Substitutions in a minibinder against RuvC

Our target was the bacterial crossover junction endodeoxyribonuclease RuvC: MRVIGIDPGTIVCGYGIVEKGPRNTLAHIHSGEIKLKQKSTLQDRLKAVYDSLGSTIEEYSPDHLCLEKIFYHKSIRAAMTLGSVRGIVLLLAAEHNLPLFEYNSTELKMALTGYGRAEKGQVQEMVKIVLNLKTSHPKMSLDCSDALALCICHLNSMNNRM

We started from this 69-residue minibinder: SPPTPAERLERLAKVFLDLPFGNSPVDEVAEKVFDVYKKWFTPEDQEAIGLGDEEVKEKLKRIIRRLRQ

Predicted structure:
Amino acid sequence: MRVIGIDPGTIVCGYGIVEKGPRNTLAHIHSGEIKLKQKSTLQDRLKAVYDSLGSTIEEYSPDHLCLEKIFYHKSIRAAMTLGSVRGIVLLLAAEHNLPLFEYNSTELKMALTGYGRAEKGQVQEMVKIVLNLKTSHPKMSLDCSDALALCICHLNSMNNRM
Amino acid sequence: SPPTPAERLERLAKVFLDLPFGNSPVDEVAEKVFDVYKKWFTPEDQEAIGLGDEEVKEKLKRIIRRLRQ
Repeated sequence: MRVIGIDPGTIVCGYGIVEKGPRNTLAHIHSGEIKLKQKSTLQDRLKAVYDSLGSTIEEYSPDHLCLEKIFYHKSIRAAMTLGSVRGIVLLLAAEHNLPLFEYNSTELKMALTGYGRAEKGQVQEMVKIVLNLKTSHPKMSLDCSDALALCICHLNSMNNRM
Repeated sequence: SPPTPAERLERLAKVFLDLPFGNSPVDEVAEKVFDVYKKWFTPEDQEAIGLGDEEVKEKLKRIIRRLRQ
């Protein structure tokens, strides 16, 4: 099973693809970021997300799409922008017939570290350990690692081990 | 209330058991969890557990054996 995780942001949209192989092995397939130029219009930013994630979905053919749940701790303007970016992701899921799964940051932290208040750096370290990512990824961004954490969280939850 | 350092250690062991590596021999899983424990737990948290390094490794082996049952 191959899953895509998406961490939408107003400035950067991170994504990652993880495959579950035999004997519960997890392999990093691909990851990246979509940098949303702050001077571009919202419609141009949404088009960039749509085109880039759409091409990634077509190239890597994931079975499931994983997304982080929204929290309303930001300004109304930022929340509306994040909602618009999420709308593009939902549209892509529908267009590609991808089942959609959502997780909050506490669920990700618990799944990766066993502690719901873990630091993002600790989550990133566990992503590297789980996916056997060595020094070849020393500058992996937190947005990309959060997207990979969504994948790991989802793949582990499907085992119903808890 | 927030989990104690001992509770966090047990939860960390559970994380490793849920991963593909978690099916490895008990000693190997315990060593991986211990390495992360030494890196992530502050000296204060480690002191609150009240065990030396070898005692923590033995505690982790017992936790892992129990959770696999």

The site centred on two helical stretches of the target, Met110 to Thr113 and Gln122 to Val130, and the loop between them, which carried Gly114, Tyr115 and Arg117. The target's Leu26, Lys134, Ile152 and Asn156 completed it. Every residue numbered above 100 belongs to the target.

The binder began with Pro3 and Arg8 against Tyr115. Along its first helix, Arg11 met Gly114, Val15 met Leu112 and Thr113, Phe16 met Met126, and Leu19 met Val130. Its loop residue Pro20 lay on the target's Asn24, Thr25 and Leu26. From the second helix, Lys39 formed a salt bridge with Glu125, while Trp40 covered Thr113, Gln122, Glu125 and Met126.

All structures and binding effects here were computed, so experiments might show something different. Each design was built on, and compared with, the best so far, which we call the reference.

1. We began with isoleucine in place of Arg8, tyrosine in place of Arg11 and methionine in place of Phe16. This design ranked worse than the start. The original residues had touched Tyr115, Gly114 and Met126, respectively. Their replacements could not be placed reliably, and no single substitution could be blamed.

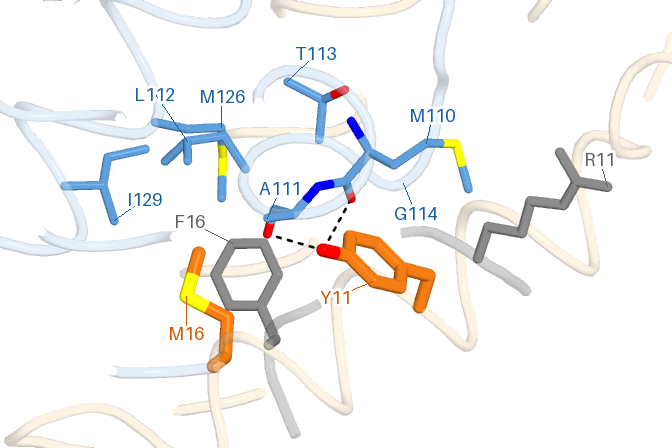
Tyrosine in place of Arg11 and methionine in place of Phe16 near Gly114 and Met126, with old side chains gray, new ones orange and target residues blue. Here and below, any dashes link polar atoms that lie close in one sampled model; the text follows the consensus of the predictions, so the two can differ.

2. With serine in place of Lys14, predicted binding was about the same, and the reference stayed. Neither residue made a lasting target contact from this first-helix position, which probably explains the tolerance. Elsewhere, Pro20 let go of the target's Asn24 and Leu26 at no evident cost.

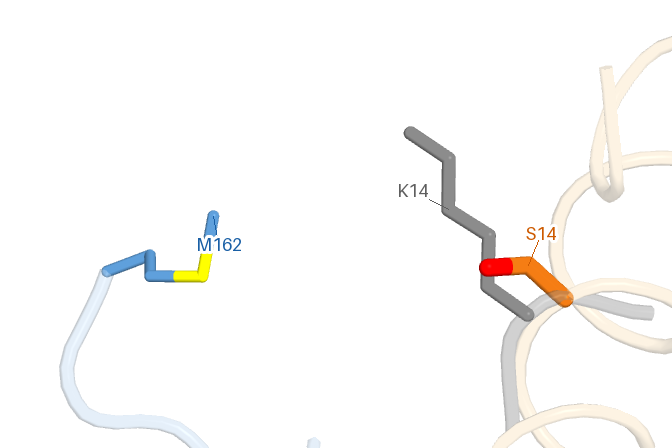
Serine in place of Lys14, shown with the target's Met162.

3. Threonine in place of Arg8 gave a poorer predicted binder. Arginine had rested on Tyr115, and a short, branched side chain may be unable to lie along that ring in the same way. This remained an inference, since the new pose was uncertain.

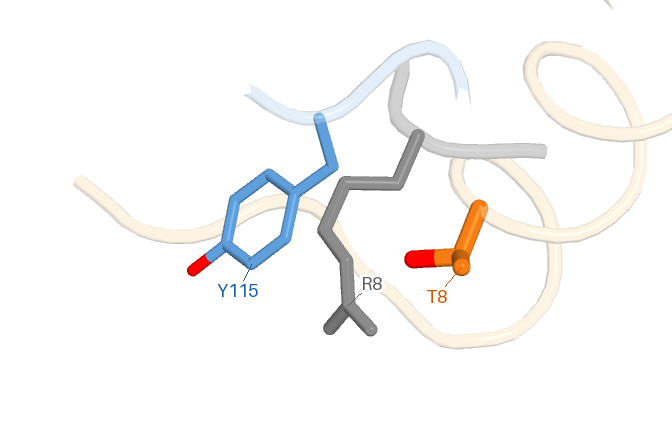
Threonine in place of Arg8, beside the target's Tyr115.

4. Tryptophan in place of Leu12 was predicted to be damaging. This first-helix leucine had only grazed Thr113. The bulky double ring may have been hard to accommodate there, but no dependable pose emerged to show it.

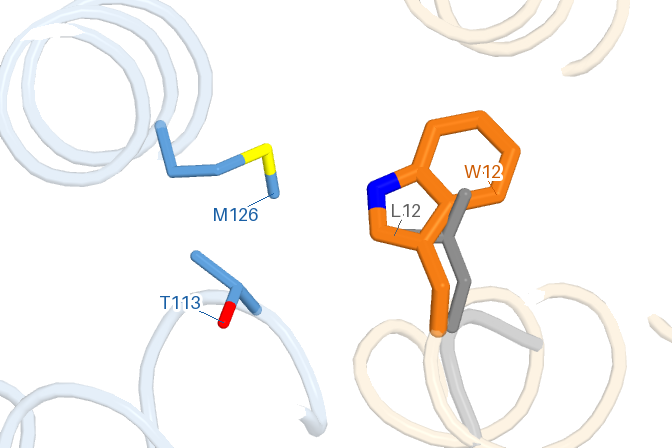
Tryptophan in place of Leu12, near the target's Thr113 and Met126.

5. Next came isoleucine in place of Pro3, lysine in place of Arg8 and alanine in place of Val15. The design ranked about level with the reference and was not kept. Ile3 still lay on Tyr115, Lys8 just brushed it, and Ala15 retained Thr113 but lost Leu112. New contacts may have compensated: the binder's Asp18 made a backbone hydrogen bond to Asn156, and its Pro20 and Phe21 reached Val130.

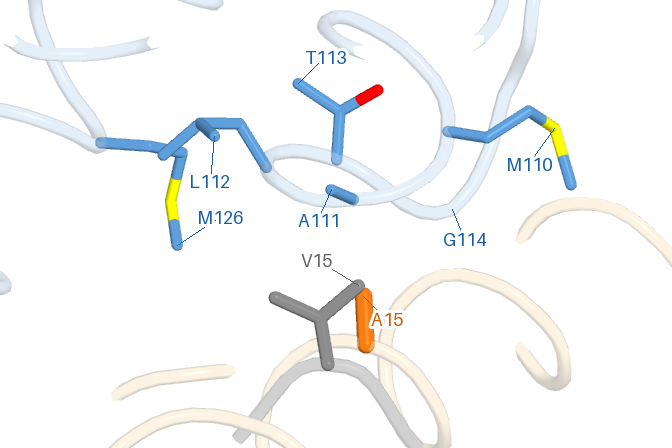
Alanine in place of Val15, near the target's Leu112 and Thr113.

6. Phenylalanine in place of Trp40 gave a far better predicted binder, which became the reference. The smaller ring gave up Thr113 but stayed against Gln122, Glu125 and Met126, and the residue gained a backbone hydrogen bond to Gln122. The binder's Pro2 also reached Arg117. Plausibly, a single ring let the second helix settle more comfortably against the target helix while still covering its methionine.

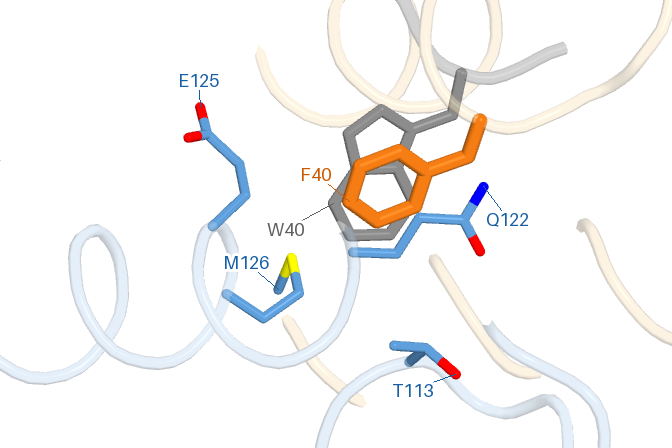
Phenylalanine in place of Trp40, with the target's Thr113, Gln122, Glu125 and Met126.

7. With isoleucine in place of Arg8, methionine in place of Leu12 and serine in place of Val15, predicted binding was far weaker. The old residues had met Tyr115, Leu112 and Thr113; the new arrangement was unresolved. Losing arginine's reach or putting a polar serine by Leu112 could each have contributed.

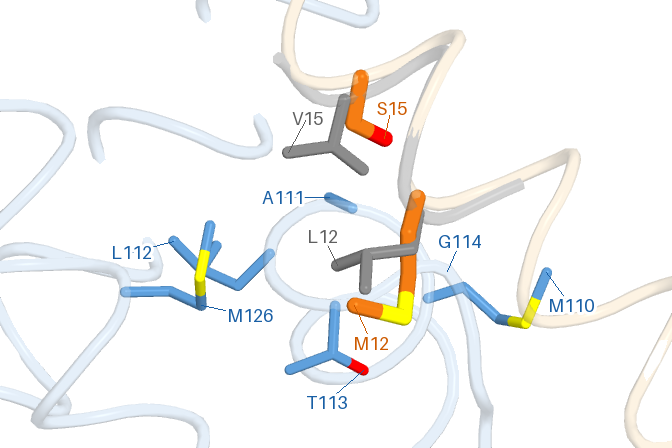
Serine in place of Val15 and methionine in place of Leu12, overlaid on the reference pose near the target's Leu112 and Thr113.

8. Glutamine in place of Val36 was predicted to be tolerated, ranking about the same, and the reference stood. From the second helix, valine had only skimmed Met126 and Ile129. The longer glutamine leaned on Met126 and hydrogen-bonded to Glu125, but Phe40 lost its backbone bond to Gln122, so gains and losses may have cancelled.

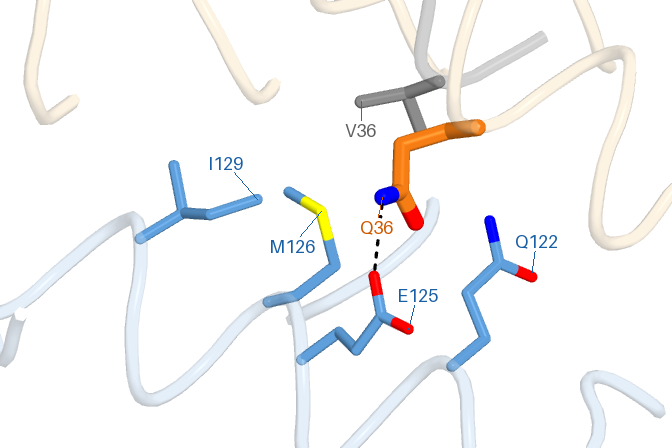
Glutamine in place of Val36, near the target's Glu125, Met126 and Ile129.

9. We then had methionine in place of Pro2, tyrosine in place of Leu12 and tyrosine in place of Phe40. This design ranked better, and all three were carried forward. The binder shifted, with Met2 still on Arg117 and Tyr12 resting on Thr113 and Met126. Tyr40 moved onto Glu119, Gly121 and Gln122, hydrogen-bonding to the Gly121 backbone. Leu19 gained Leu112 and Phe21 gained Val130. The added nonpolar contact may have helped, though no substitution could be credited alone.

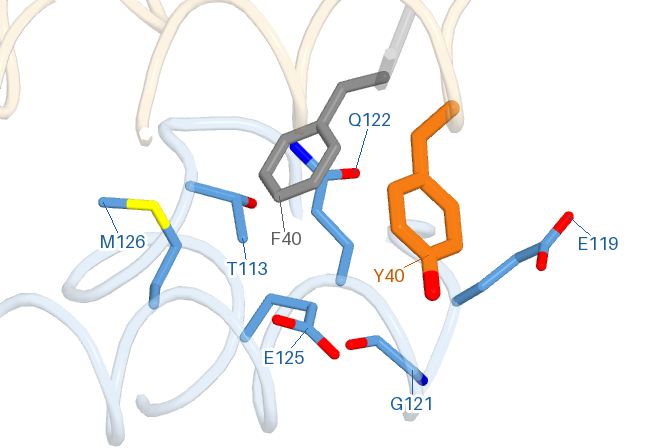
Tyrosine in place of Phe40, near the target's Glu119, Gly121 and Gln122.

10. Arginine in place of Asp18, leucine in place of Lys32 and phenylalanine in place of Tyr40 made a design far inferior by the score. Asp18 had formed a backbone hydrogen bond to Asn156, Lys32 had lain on Ile129, and Tyr40 had bonded to Gly121. Without a trustworthy new pose, we could not tell which change mattered.

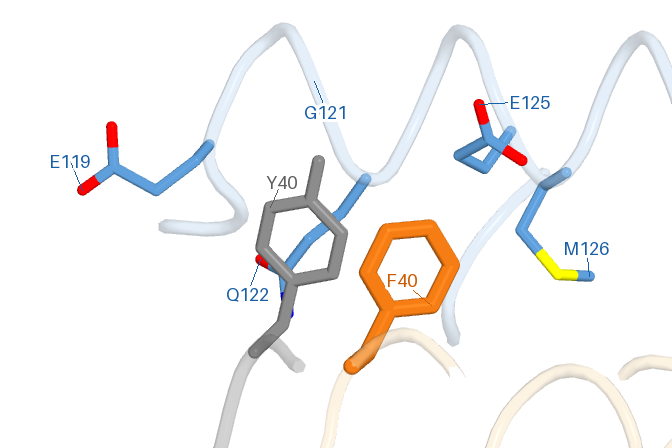
Phenylalanine in place of Tyr40, near the target's Gly121 and Gln122.

11. Leucine in place of Tyr12, alanine in place of Pro20 and phenylalanine in place of Tyr40 were together predicted to be advantageous. This became the reference, retaining Met2. Leu12 touched the target only lightly, but Phe40 recovered Glu125, Met126 and the backbone bond to Gln122. Ala20 sat on Val130, whereas proline had met the target's Asn24 and Leu26. Phe16 gained Ile129, and Leu19 gained Ile152 and Asn156, suggesting a closer fit to the target's helices. Since design 10 also carried Phe40, the accompanying residues evidently mattered.

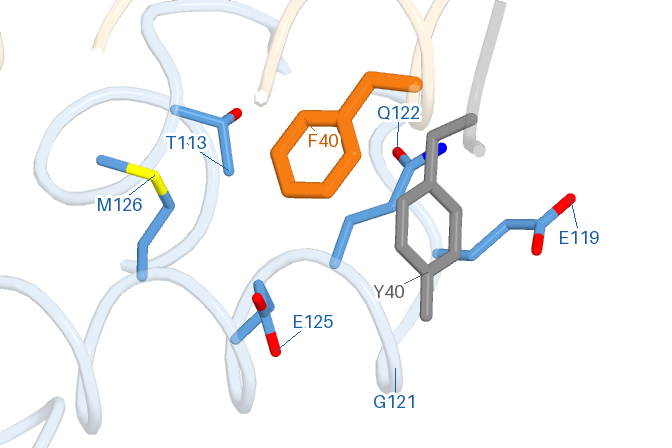
Phenylalanine in place of Tyr40, with the target's Gln122, Glu125 and Met126.

12. The next design carried phenylalanine in place of Met2, glutamate in place of Leu19 and leucine in place of Lys39. It ranked far worse. Met2 had covered Tyr115 and Arg117, and Leu19 had nestled among Leu112, Val130, Ile152 and Asn156. The pose was uncertain, but a charge in that largely nonpolar patch and removal of the Lys39 salt bridge were both plausible costs.

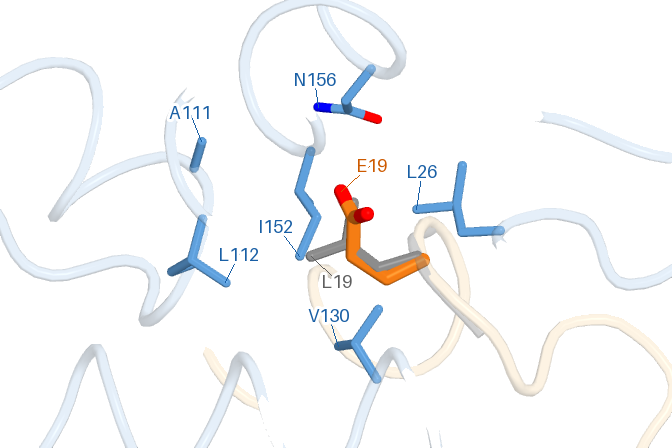
Glutamate in place of Leu19, overlaid on the reference pose near the target's Leu112, Val130 and Ile152.

13. Aspartate in place of Phe16, phenylalanine in place of Leu19 and arginine in place of Lys39 gave a much poorer predicted binder. Its contacts could not be assigned. Arginine preserved the positive charge that had faced Glu125, whereas aspartate seemed ill suited to replace a ring lying on Met126 and Ile129. Extra bulk at position 19 may also have counted.

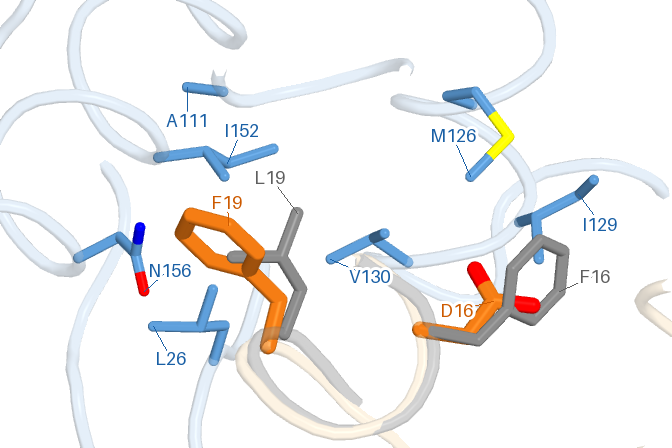
Phenylalanine in place of Leu19 and aspartate in place of Phe16, overlaid on the reference pose near the target's Met126, Ile129 and Val130.

14. With isoleucine in place of both Arg8 and Asn23, and phenylalanine in place of Val36, predicted binding was much weaker. Ile8 kept Tyr115, and the binder's loop position 23 still had no lasting target contact. Phe36 spread beyond Met126 to Gln122 and Glu125, while Phe40 lost Met126. Perhaps the two rings competed for one surface, although that substitution was not tested alone.

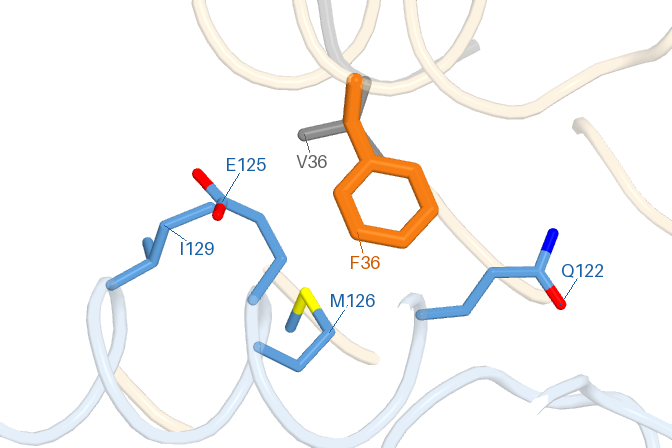
Phenylalanine in place of Val36, near the target's Gln122, Glu125 and Met126.

15. Isoleucine in place of Phe16 ranked worse. It held Met126 but not Ile129, and neighbouring contacts went too: Leu19 with Leu112, Ala20 with Val130, and Phe21 with Ile129. Being hydrophobic was apparently not enough here; the ring's reach may have helped seat this whole stretch.

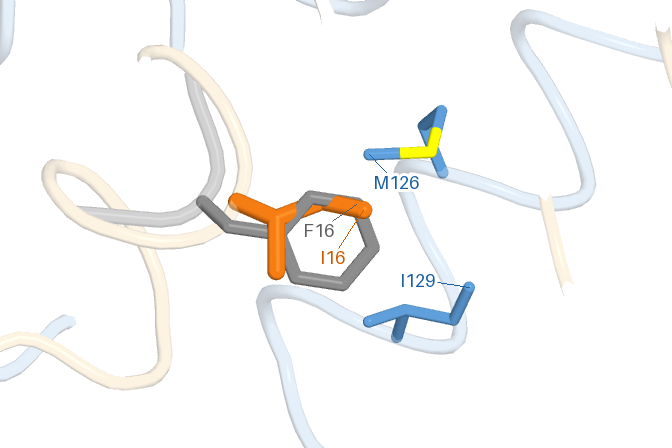
Isoleucine in place of Phe16, beside the target's Met126 and Ile129.

16. Then came leucine in place of Phe21 and isoleucine in place of both Val36 and Phe40. The combination was predicted to be very damaging. Ile36 picked up Ile129 as position 21 lost it. Ile40 kept the backbone bond to Gln122 but no longer covered Glu125 or Met126, and Val15, Leu19 and Ala20 each lost a contact. The aliphatic side chains probably could not supply the broad surfaces of the two rings.

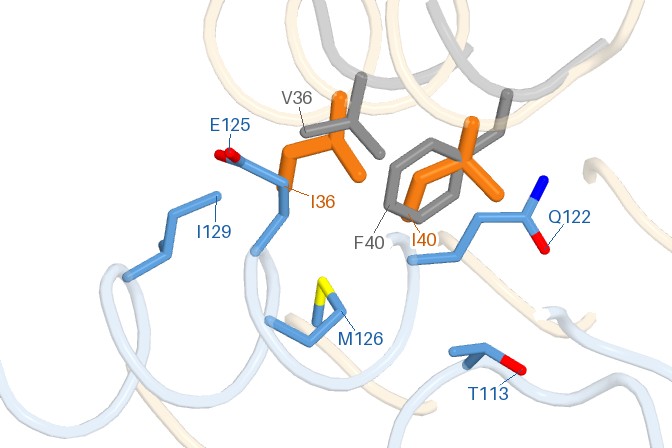
Isoleucine in place of both Phe40 and Val36, near the target's Gln122, Met126 and Ile129.

17. A design with isoleucine in place of Val15, phenylalanine in place of Leu19 and proline in place of Gln46 was far inferior by the score. Both enlarged residues lost Leu112, though Phe19 reached the target's Leu26, and Ala20 left Val130. Position 46 had no stable target contact, but proline could have disturbed the binder's third helix.

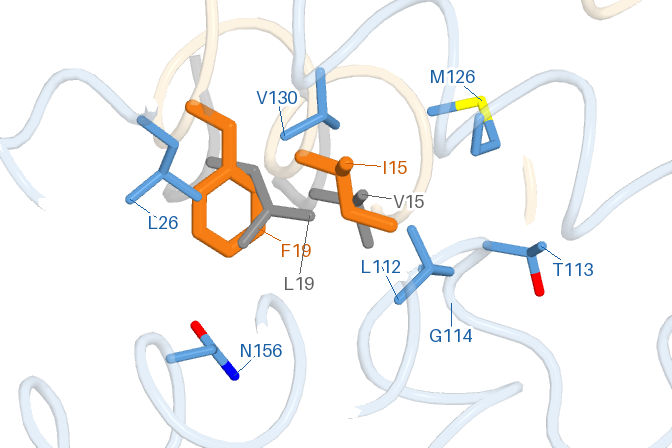
Phenylalanine in place of Leu19 and isoleucine in place of Val15, near the target's Leu26, Leu112 and Thr113.

18. Valine in place of Arg8, histidine in place of Arg11 and glutamate in place of Asp18 ranked far worse. The arginines had lain along Tyr115 and Gly114, while Asp18 had just brushed Asn156. Shortening both arginines may have loosened the hold on that target loop, but the model gave no clear placement.

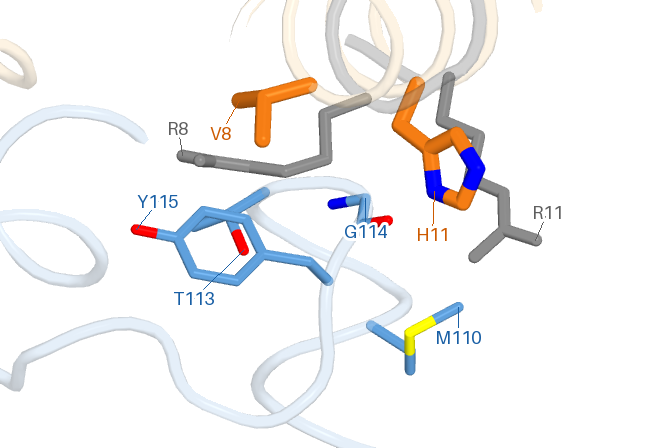
Histidine in place of Arg11 and valine in place of Arg8, near the target's Gly114 and Tyr115.

19. With proline in place of Met2, histidine in place of Leu19 and arginine in place of Gln46, we had a far poorer predicted binder. Pro2 lost Tyr115 and scarcely reached Arg117, while Arg46 made no lasting contact. His19 hydrogen-bonded to the Ala111 backbone but lost Leu112. One polar bond may not have repaid the packing lost at two positions.

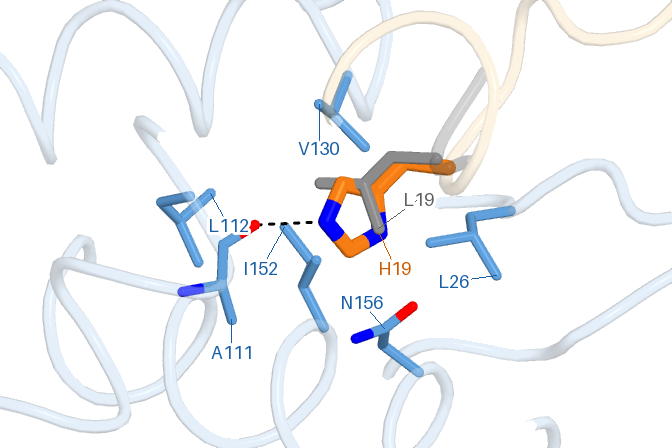
Histidine in place of Leu19, near the target's Ala111, Leu112 and Val130.

The best overall was design 11, which ranked far better than the start and had a confidently predicted interface. It carried methionine in place of Pro2, alanine in place of Pro20 and phenylalanine in place of Trp40.

Its sequence was: SMPTPAERLERLAKVFLDLAFGNSPVDEVAEKVFDVYKKFFTPEDQEAIGLGDEEVKEKLKRIIRRLRQ

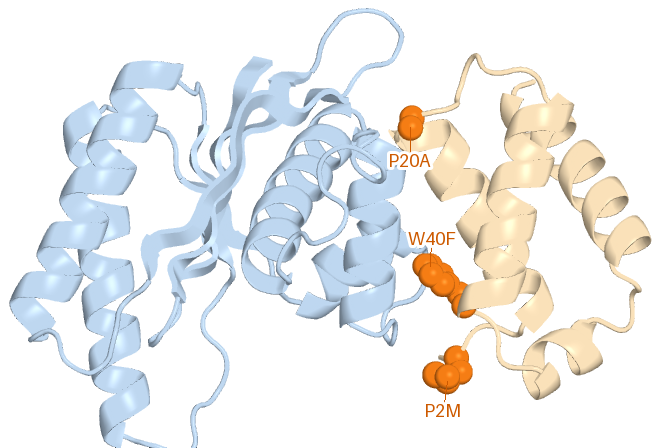
The final complex, with the target pale blue, the binder pale orange and side chains that differ from the start as orange spheres.

So what did this target want from a binder? Most clearly, the predictions favored phenylalanine over tryptophan at binder position 40, against Gln122, Glu125 and Met126, although tyrosine served in one shifted pose. They also favored Phe16 across Met126 and Ile129, and Leu19 among Leu112, Val130 and Ile152. Around these sat the compact Val15, Ala20 and Val36, with Phe21 on Ile129 and a positive Lys39 facing Glu125. Long side chains at positions 2 and 8 appeared to suit the Tyr115 loop.

The predictions argued directly against threonine at binder position 8, tryptophan at 12 and isoleucine at 16. Less certainly, because these came in combinations, they disfavored acidic residues at 16 or 19, rings at 19 or 36, and loss of the rings at 21 and 40. Overall, they favored nonpolar side chains sized to fit the target's helical surface over simply adding bulk.